Student: The target is 2-oxoglutarate synthase subunit KorC from the Asgard group, possibly just one domain: MSRYEIRFGGFGGQGIVTMAVVLGEAISLVEKKECVQTQSYGPEARGGATKSELVIDDVEVDYPKVQEPDVFVAMSRAAYLEYIDGLKDDGILIIDEDLVEVEGDLPDGIKIYKIPATRIADVEVGVKQATNVVMLGALTAITGIVSAKGLRQQIFERWPRFKETNLKALELGLKAGKEAVPFSA

The starting design is a 66-residue minibinder: MEEERKKAFESLEISLDYSIDDFKNLDEKQAKIAAENIYEFLKENVDFDIDEYREELMKEIEKYLQ

The two are predicted to dock like this:
């Protein structure tokens, strides 16, 4: 594969940086690709925007900053508004539909996936805090960037206290991503 | 009362575990804002009003962010 860029955006405390760390570990350790993780935490008033980013390549990453994401995962409205303008014209937008609505005019080539990640975590898993794991499952099913097995292993290592919860969250997230039908802006 | 307080602190512990990397390398101003955001997120994670315990919960959050 050539250089691939993923951006996660959300509210500080949603596990946005943790999402990128866990996924980056799975990509690096299981898929054996070069992966660089970066983050920007600049909370503003209530609802401040945080981003975390991955650069993935088959070769050494010389430019660690995300410039034009192939995938943007948006988990808050503030992060959507702040960071949507960088997404590739034919990129993938994945939103938590319980927290984010598509706003503004977007290029026709962007594929948009709506995932009810908060509702899945809250109602079906019973642990709303696991929304980030649900969304990791959806991302994995949509992009195929990492194997579900490899991601599960890293999730279990990251959260050893929550293996049962996270297995359910991951499986439901994978199902949601697999069943999601993308639409164009 | 004692049940609700216990649930609030358990929910806080879970939230901090799920998002531990979100709060690394914060400066003092960022840490203050992060503490407020954690508290607001905690309010969404329980089905009762936790504002009675706000001072105690904020103290625990701020200690965690040190």
């Amino acid at each position: 594969m050539s250089r691939y860029e993923i951006r996660f955006g959300g509210f500080g405390g949603q596990g946005i940086v943790t999402m990128a760390v866990v996924l980056g570990e799975a990509i690096s350790l299981v898929e054996k690709k070069e992966c660089v993780q970066t983050q920007s935490y600049g909370p503003e008033a209530r609802g401040g925007a945080t981003k975390s980013e991955l650069v993935i390549d088959d070769v050494e990453v010389d430019y660690p900053k995300v410039q034009e994401p192939d995938v943007f995962v948006a988990m808050s409205r503030a992060a959507y508004l702040e960071y949507i303008d960088g997404l590739k014209d034919d990129g993938i937008l994945i939103i938590d539909e319980d927290l984010v609505e598509v706003e503004g005019d977007l290029p026709d080539g962007i594929k948009i996936y709506k995932i009810p990640a908060t509702r899945i975590a809250d109602v079906e898993v019973g642990v709303k805090q696991a929304t980030n794991v649900v969304m990791l499952g959806a991302l994995t099913a949509i992009t195929g960037i990492v194997s579900a097995k490899g991601l599960r292993q890293q999730i279990f290592e990251r959260w050893p206290r929550f293996k049962e919860t996270n297995l359910k969250a991951l499986e439901l997230g994978l199902k949601a991503g697999k069943e999601a039908v993308p639409f164009s802006a | 009362m004692e049940e609700e307080r216990k649930k609030a602190f358990e929910s806080l512990e879970i939230s901090l575990d799920y998002s531990i990397d979100d709060f690394k390398n914060l400066d003092e101003k960022q840490a203050k804002i992060a503490a407020e955001n954690i508290y607001e997120f905690l309010k969404e994670n329980v089905d009762f009003d936790i504002d009675e315990y706000r001072e105690e919960l904020m103290k625990e959050i701020e200690k965690y962010l040190q």

How does it sit?

Tutor: On its first helix, Tyr18 nestles among target Gln129, Ala130, Trp159, Phe162 and Asn166, while Asp22 hydrogen-bonds to the backbone where a glycine-rich target loop enters a helix. Its second helix lies against target Phe11, Tyr41 and Gln129. All structures and binding effects here are computed estimates, untested by experiment.

Student: The first candidate has serine in place of Met1, glutamate for Gln30, leucine for Asn45 and proline for Asp47. Of these, only Gln30 and Asn45 steadily touch the target, at Tyr41 and Gln129. Might it bind more poorly?

Tutor: Yes, far poorer binding is expected. No reliable pose emerges, so contacts cannot explain why. The starting design remains the parent, our best so far.

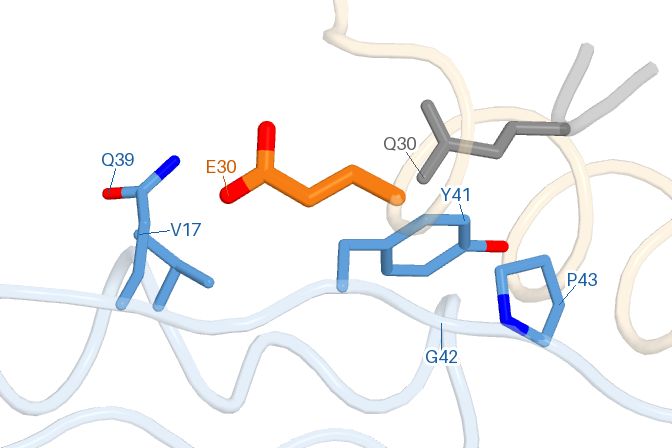
Glutamate in place of Gln30, overlaid on the parent's pose near target Tyr41, with the old side chain gray, the new orange and target residues blue. These views use one predicted model apiece and draw its polar contacts as dashes; a bond that most other predictions lack is treated as absent in the text.

Student: Binder Asp22 grips the glycine-rich loop, and Glu44 makes a backbone hydrogen bond with target Lys128. Is asparagine in place of Asp22, with lysine for Glu44, harmful or helpful?

Tutor: Harmful, by prediction. Lys44 keeps its bond, but Asn22 loses those to target Gly13, Gly15 and Ile16. A carboxylate probably suits this cluster of backbone NH groups better, though neither mutation is isolated.

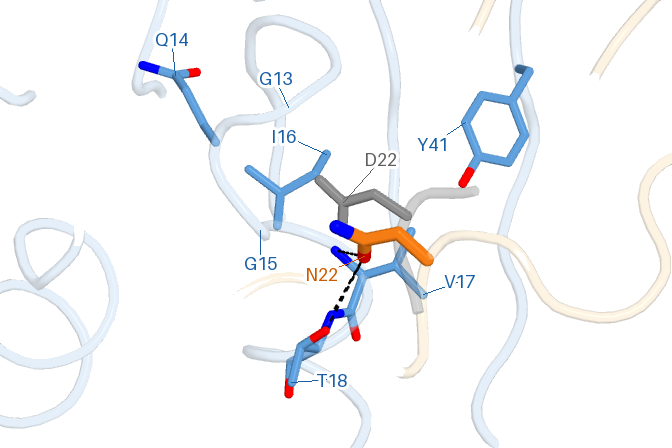
Asparagine in place of Asp22, beside target Gly13 through Thr18.

Student: Binder Ile20 grazes target Thr18 and Arg158. Does binding rise with serine in its place?

Tutor: Yes, predicted binding rises, making this the parent. Ser20 hydrogen-bonds to target Arg158 and makes a backbone bond with Thr18, suggesting that a small polar residue suits these polar neighbors.

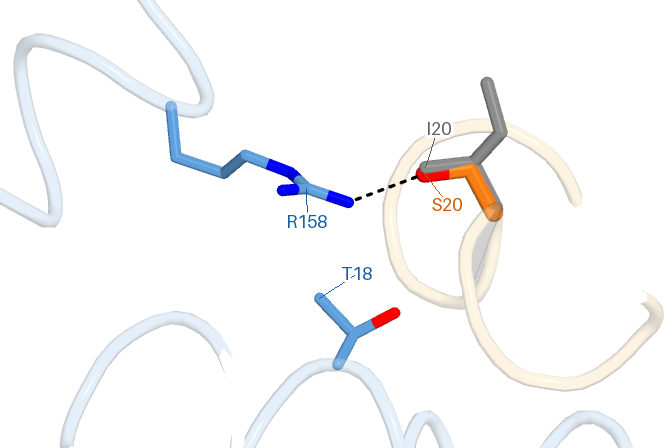
Serine in place of Ile20, near target Thr18 and Arg158.

Student: Binder Phe41 rests on target Phe11 and Gln129. Might tyrosine in its place weaken binding?

Tutor: No; binding should be similar, so the parent stays. The ring keeps target Phe11 and trades Gln129 for Gln14, apparently an even exchange.

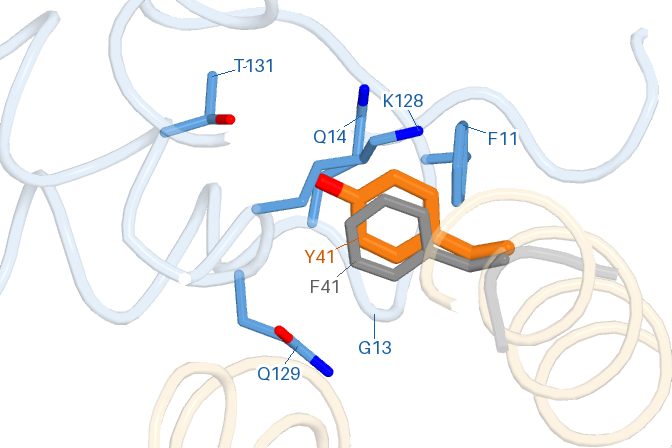
Tyrosine in place of Phe41, near target Phe11, Gln14 and Gln129.

Student: Binder Phe23 lies against target Gly12 and Gly13. Does tyrosine in its place harm or help?

Tutor: It harms the modeled complex. A hydrogen bond to target Gly13 replaces the packing, and binder Ser20 and Asp22 lose bonds. Accommodating the hydroxyl may disturb those neighbors.

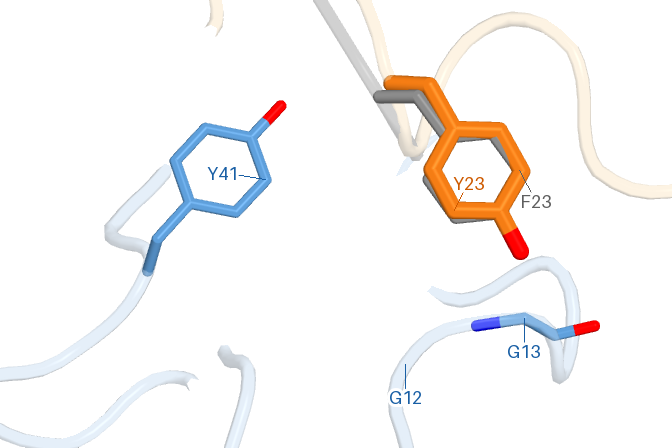
Tyrosine in place of Phe23, beside target Gly12 and Gly13.

Student: Binder Glu13 forms a salt bridge with target Arg161, while Lys24 brushes target Tyr41 and Leu26 leans on it. Does binding rise with glycine in place of Glu13, methionine for Lys24 and phenylalanine for Leu26?

Tutor: No, it is predicted to fall sharply. Phe26 still meets target Tyr41, but the other two have no steady contact. The lost bridge and glycine's tendency to loosen helices may contribute.

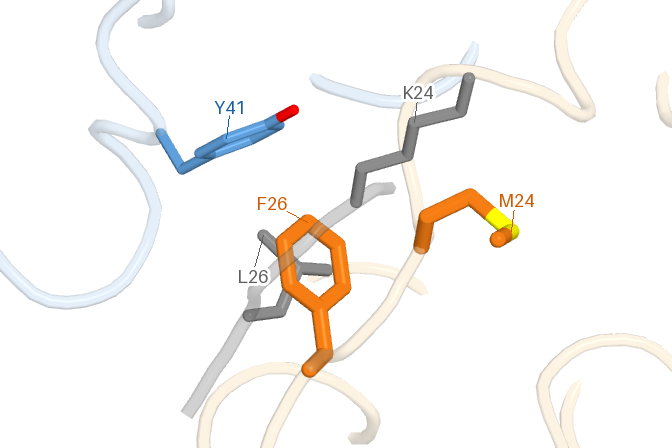
Phenylalanine in place of Leu26 and methionine for Lys24, near target Tyr41.

Student: Binder Ser19 touches target Gly13, Ile38 scarcely reaches it, and Asn45 meets target Gln129. Might alanine in place of Ser19, glutamine for Ile38 and valine for Asn45 weaken binding?

Tutor: No; this candidate should bind better, and becomes the parent. All three keep their partners, so contacts leave the gain unexplained. Alanine might steady the first helix, but no mutation earns individual credit.

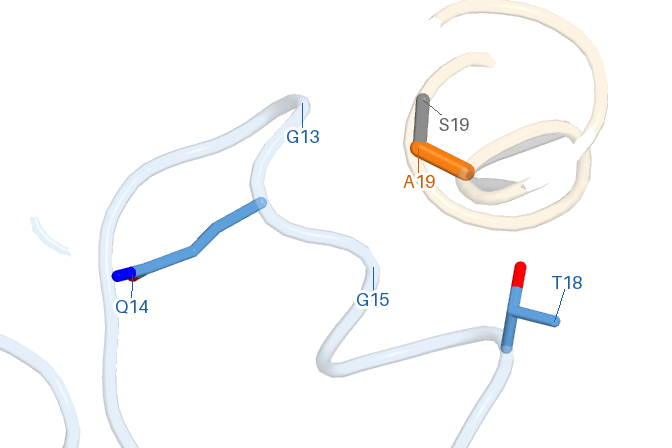
Alanine in place of Ser19, beside target Gly13.

Student: Binder Ser15 bonds to target Gln129, Tyr18 fills the pocket by target Trp159, Asp22 holds the loop, and Leu26 touches target Tyr41. Is histidine in place of Ser15, with glutamine for Tyr18, threonine for Asp22 and tyrosine for Leu26, harmful or helpful?

Tutor: Very harmful, in the prediction, with no dependable placement on the target. Removing both the Tyr18 ring and the Asp22 carboxylate is a plausible cause.

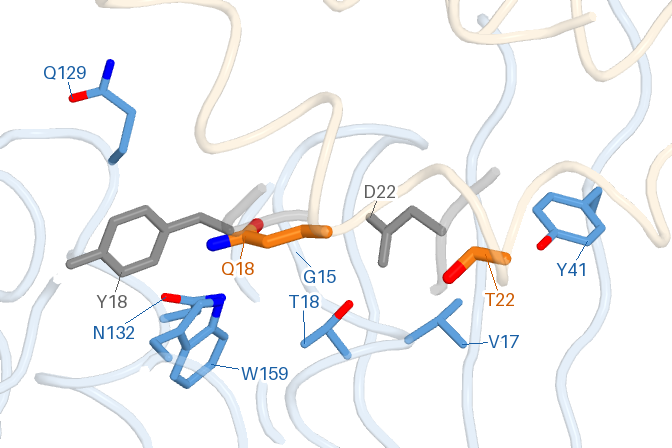
Glutamine in place of Tyr18 and threonine for Asp22, overlaid on the parent's pose near target Trp159 and Val17.

Student: In this parent, Phe41 still contacts target Phe11 and Gln129. Does tyrosine in its place raise binding now?

Tutor: No, computed binding stays flat, and the parent stands. The ring meets target Phe11, Gly13 and Gln14, perhaps just offsetting its departure from Gln129.

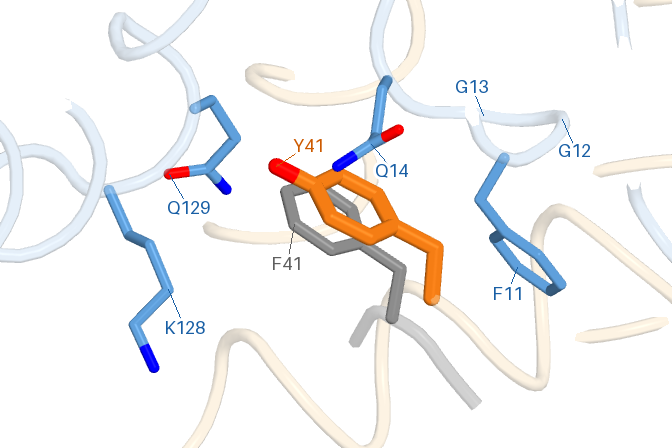
Tyrosine in place of Phe41, near target Phe11, Gly13 and Gln14.

Student: Binder Ser15 and Glu44 bond to target Gln129 and Lys128, while Ala19 and Phe23 touch target Gly13. Might aspartate in place of Ser15, methionine for Ala19, tryptophan for Phe23 and aspartate for Glu44 weaken binding?

Tutor: Yes, much poorer binding is expected. Both aspartates retain the bonds, but Met19 spreads along the target loop, Trp23 hardly reaches it, and binder Phe41 leaves target Phe11. Extra bulk beside the loop may unseat the binder.

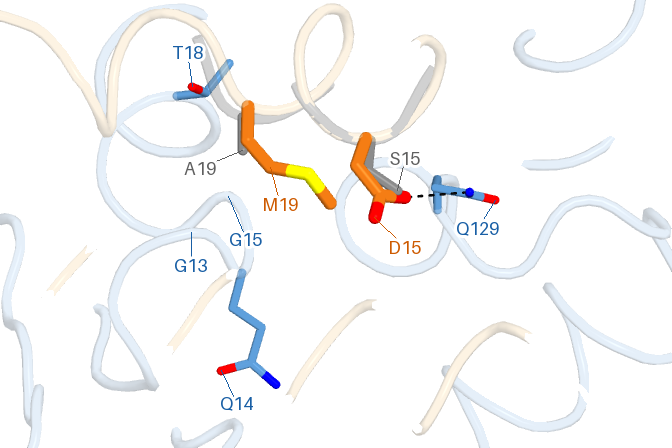
Methionine in place of Ala19 and aspartate for Ser15, near target Gly13 and Gln129.

Student: Binder Asp21 rests on target Val17, Thr18 and Val21 and forms a salt bridge with Arg158; binder Glu44 bonds to target Lys128. Is phenylalanine in place of Asp21, with glutamine for Glu44, harmful or helpful?

Tutor: Neither; the prediction is roughly neutral, and neither is kept. Gln44 retains its bond, and Phe21 covers target Thr18, Val21 and Arg158, so packing may compensate for the lost bridge.

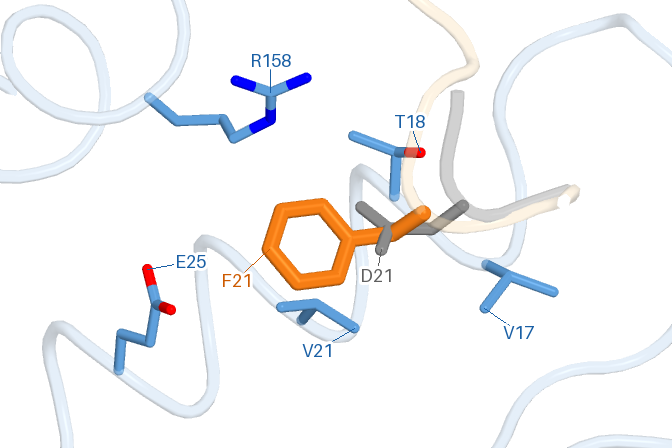
Phenylalanine in place of Asp21, near target Thr18, Val21 and Arg158.

Student: The parent's Asp21 thus still pairs with target Arg158, and its Phe41 touches target Phe11 and Gln129. Does binding rise with alanine in place of Asp21 and tyrosine for Phe41?

Tutor: Yes, modeled binding rises, and both carry forward. Ala21 fits against target Thr18 and Val21, while binder Tyr41 meets target Phe11, Gly13 and Gln14. Tyrosine alone looks neutral, which points to alanine or the combination. Alanine may help by favoring the helix and avoiding a partly buried charge.

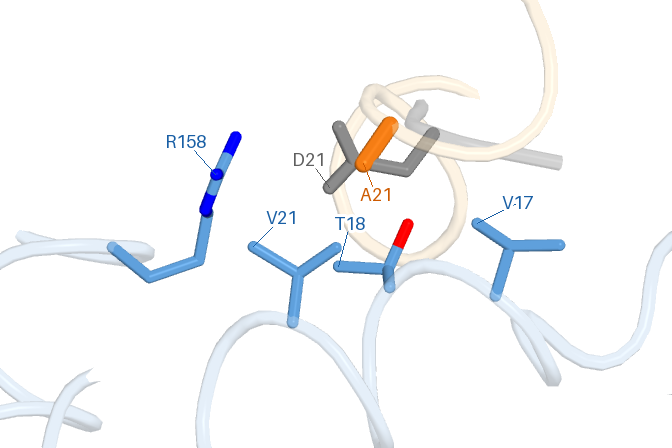
Alanine in place of Asp21, near target Thr18 and Val21.

Student: Binder Asp17 pairs with target Arg161, Tyr18 occupies its pocket, Asp22 holds the target backbone, and Glu44 bonds to target Lys128. Might leucine in place of Asp17, aspartate for Tyr18, serine for Asp22 and aspartate for Glu44 weaken binding?

Tutor: Yes, far weaker binding is expected, without a convincing pose. Again Tyr18 and Asp22 disappear together, consistent with their being anchors, although the other mutations may matter.

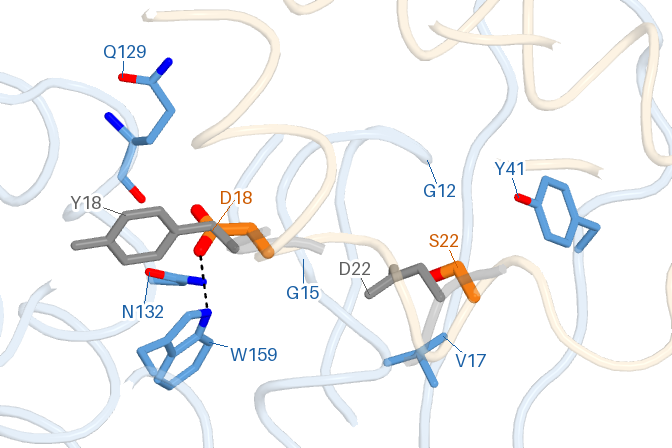
Aspartate in place of Tyr18 and serine for Asp22, overlaid on the parent's pose near target Trp159 and Gly15.

Student: Binder Glu13 now only skims target Arg161, Ala21 touches target Thr18 and Val21, and Glu44 bonds to target Lys128. Is aspartate in place of Glu13, with proline for Ala21 and serine for Glu44, harmful or helpful?

Tutor: Harmful, as modeled. Asp13 forms a salt bridge with target Arg161 and Ser44 keeps its bond, but binder positions 20 through 22 lose backbone bonds with target Thr18. Proline, rigid and lacking an amide hydrogen, probably distorts this stretch.

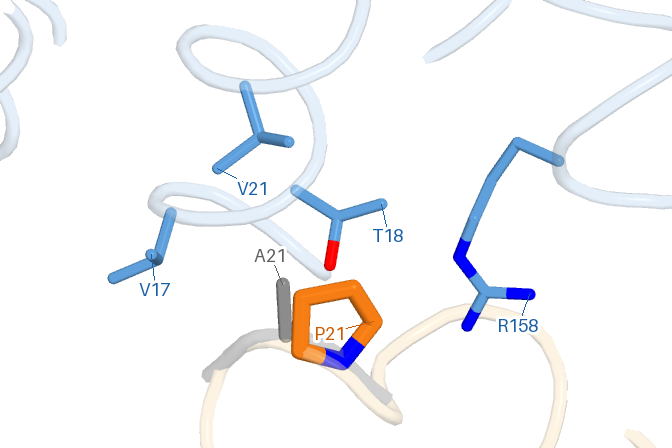
Proline in place of Ala21, near target Thr18 and Arg158.

Student: Binder Glu13 and Glu44 still meet target Arg161 and Lys128, while Met1 and Leu65 lack steady contacts. Does binding rise with serine in place of both Met1 and Glu13, threonine for Glu44 and isoleucine for Leu65?

Tutor: Yes, it is predicted to rise, giving a new parent. Ser13 makes side-chain and backbone hydrogen bonds with target Arg161, Thr44 keeps its bond, and the other two remain out of contact. The new bonds may help, but their effect is not isolated.

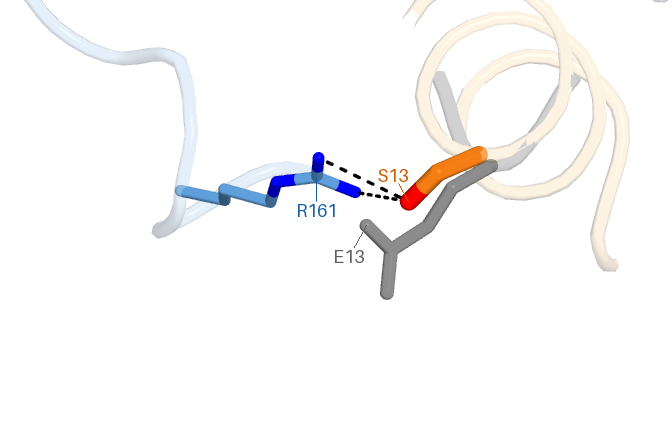
Serine in place of Glu13, beside target Arg161.

Student: Binder Tyr39 has no lasting target contact. Might phenylalanine in its place weaken binding?

Tutor: No; binding should be similar, and the parent stays. Phe39 also makes no steady contact, so the hydroxyl seems unimportant to the interface.

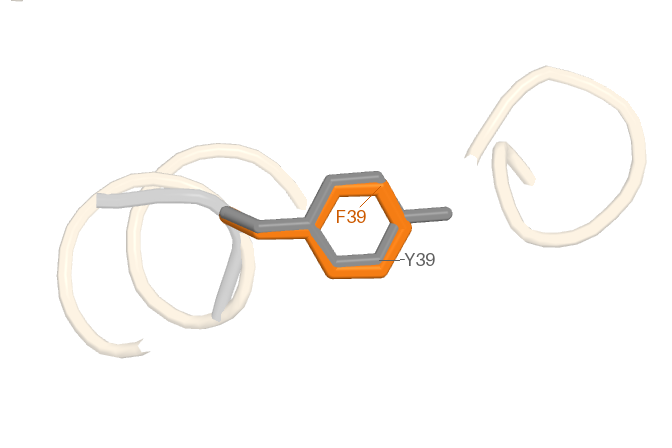
Phenylalanine in place of Tyr39, with no target residue close enough to draw.

Student: Binder Tyr18 sits against target Gln129, Ala130, Trp159 and Phe162 and hydrogen-bonds to Asn166. Is glutamate in its place harmful or helpful?

Tutor: Harmful, by prediction. Glu18 keeps the bond to target Asn166 but loses the packing, and binder Asp17 loses its bridge to target Arg161. Hydrogen bonding alone apparently cannot replace the ring.

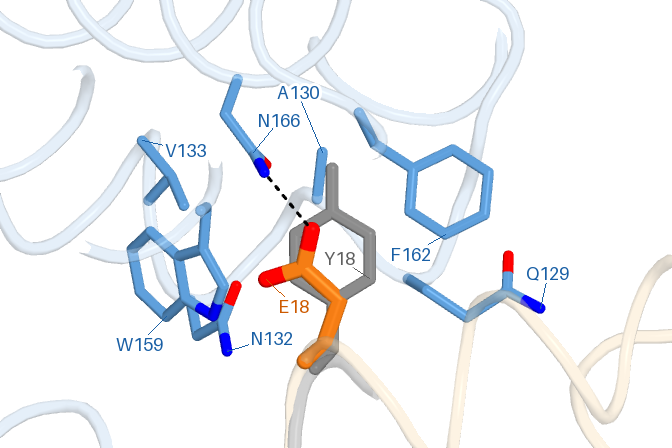
Glutamate in place of Tyr18, among target Trp159, Phe162 and Asn166.

Student: Which design is best overall?

Tutor: The current parent, predicted to bind far better than the start. It carries Ser1, Ser13, Ala19, Ser20, Ala21, Gln38, Tyr41, Thr44, Val45 and Ile65: SEEERKKAFESLSISLDYASADFKNLDEKQAKIAAENQYEYLKTVVDFDIDEYREELMKEIEKYIQ

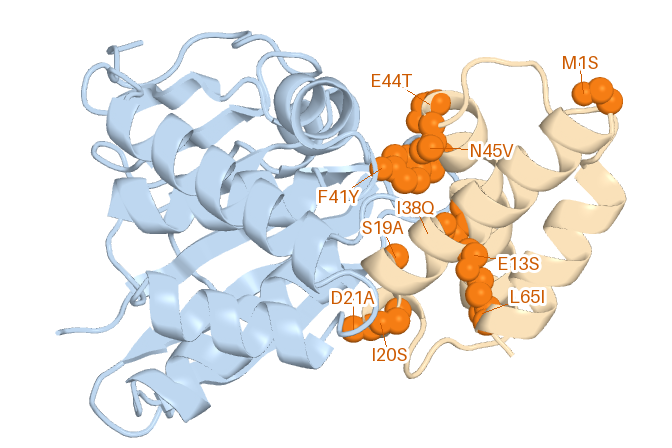
The final complex, with the target pale blue, the binder pale orange and side chains that differ from the start as orange spheres.

Student: What does this target want from a binder?

Tutor: The predictions favor two apparent anchors: an aromatic ring at binder position 18, against target Trp159 and Phe162, and aspartate at 22, facing the backbone where the target's glycine-rich loop enters its helix. Between them, small residues at 19 through 21 fare best. Serine at 13, phenylalanine at 23 and phenylalanine or tyrosine at 41 fit the best designs, while 44 keeps its backbone bond with varied side chains.

They disfavor glutamate at 18 and tyrosine at 23. Less certainly, since these mutations come in groups, they warn against glycine at 13, proline at 21 and extra bulk at 19 or 23, beside the target's loop.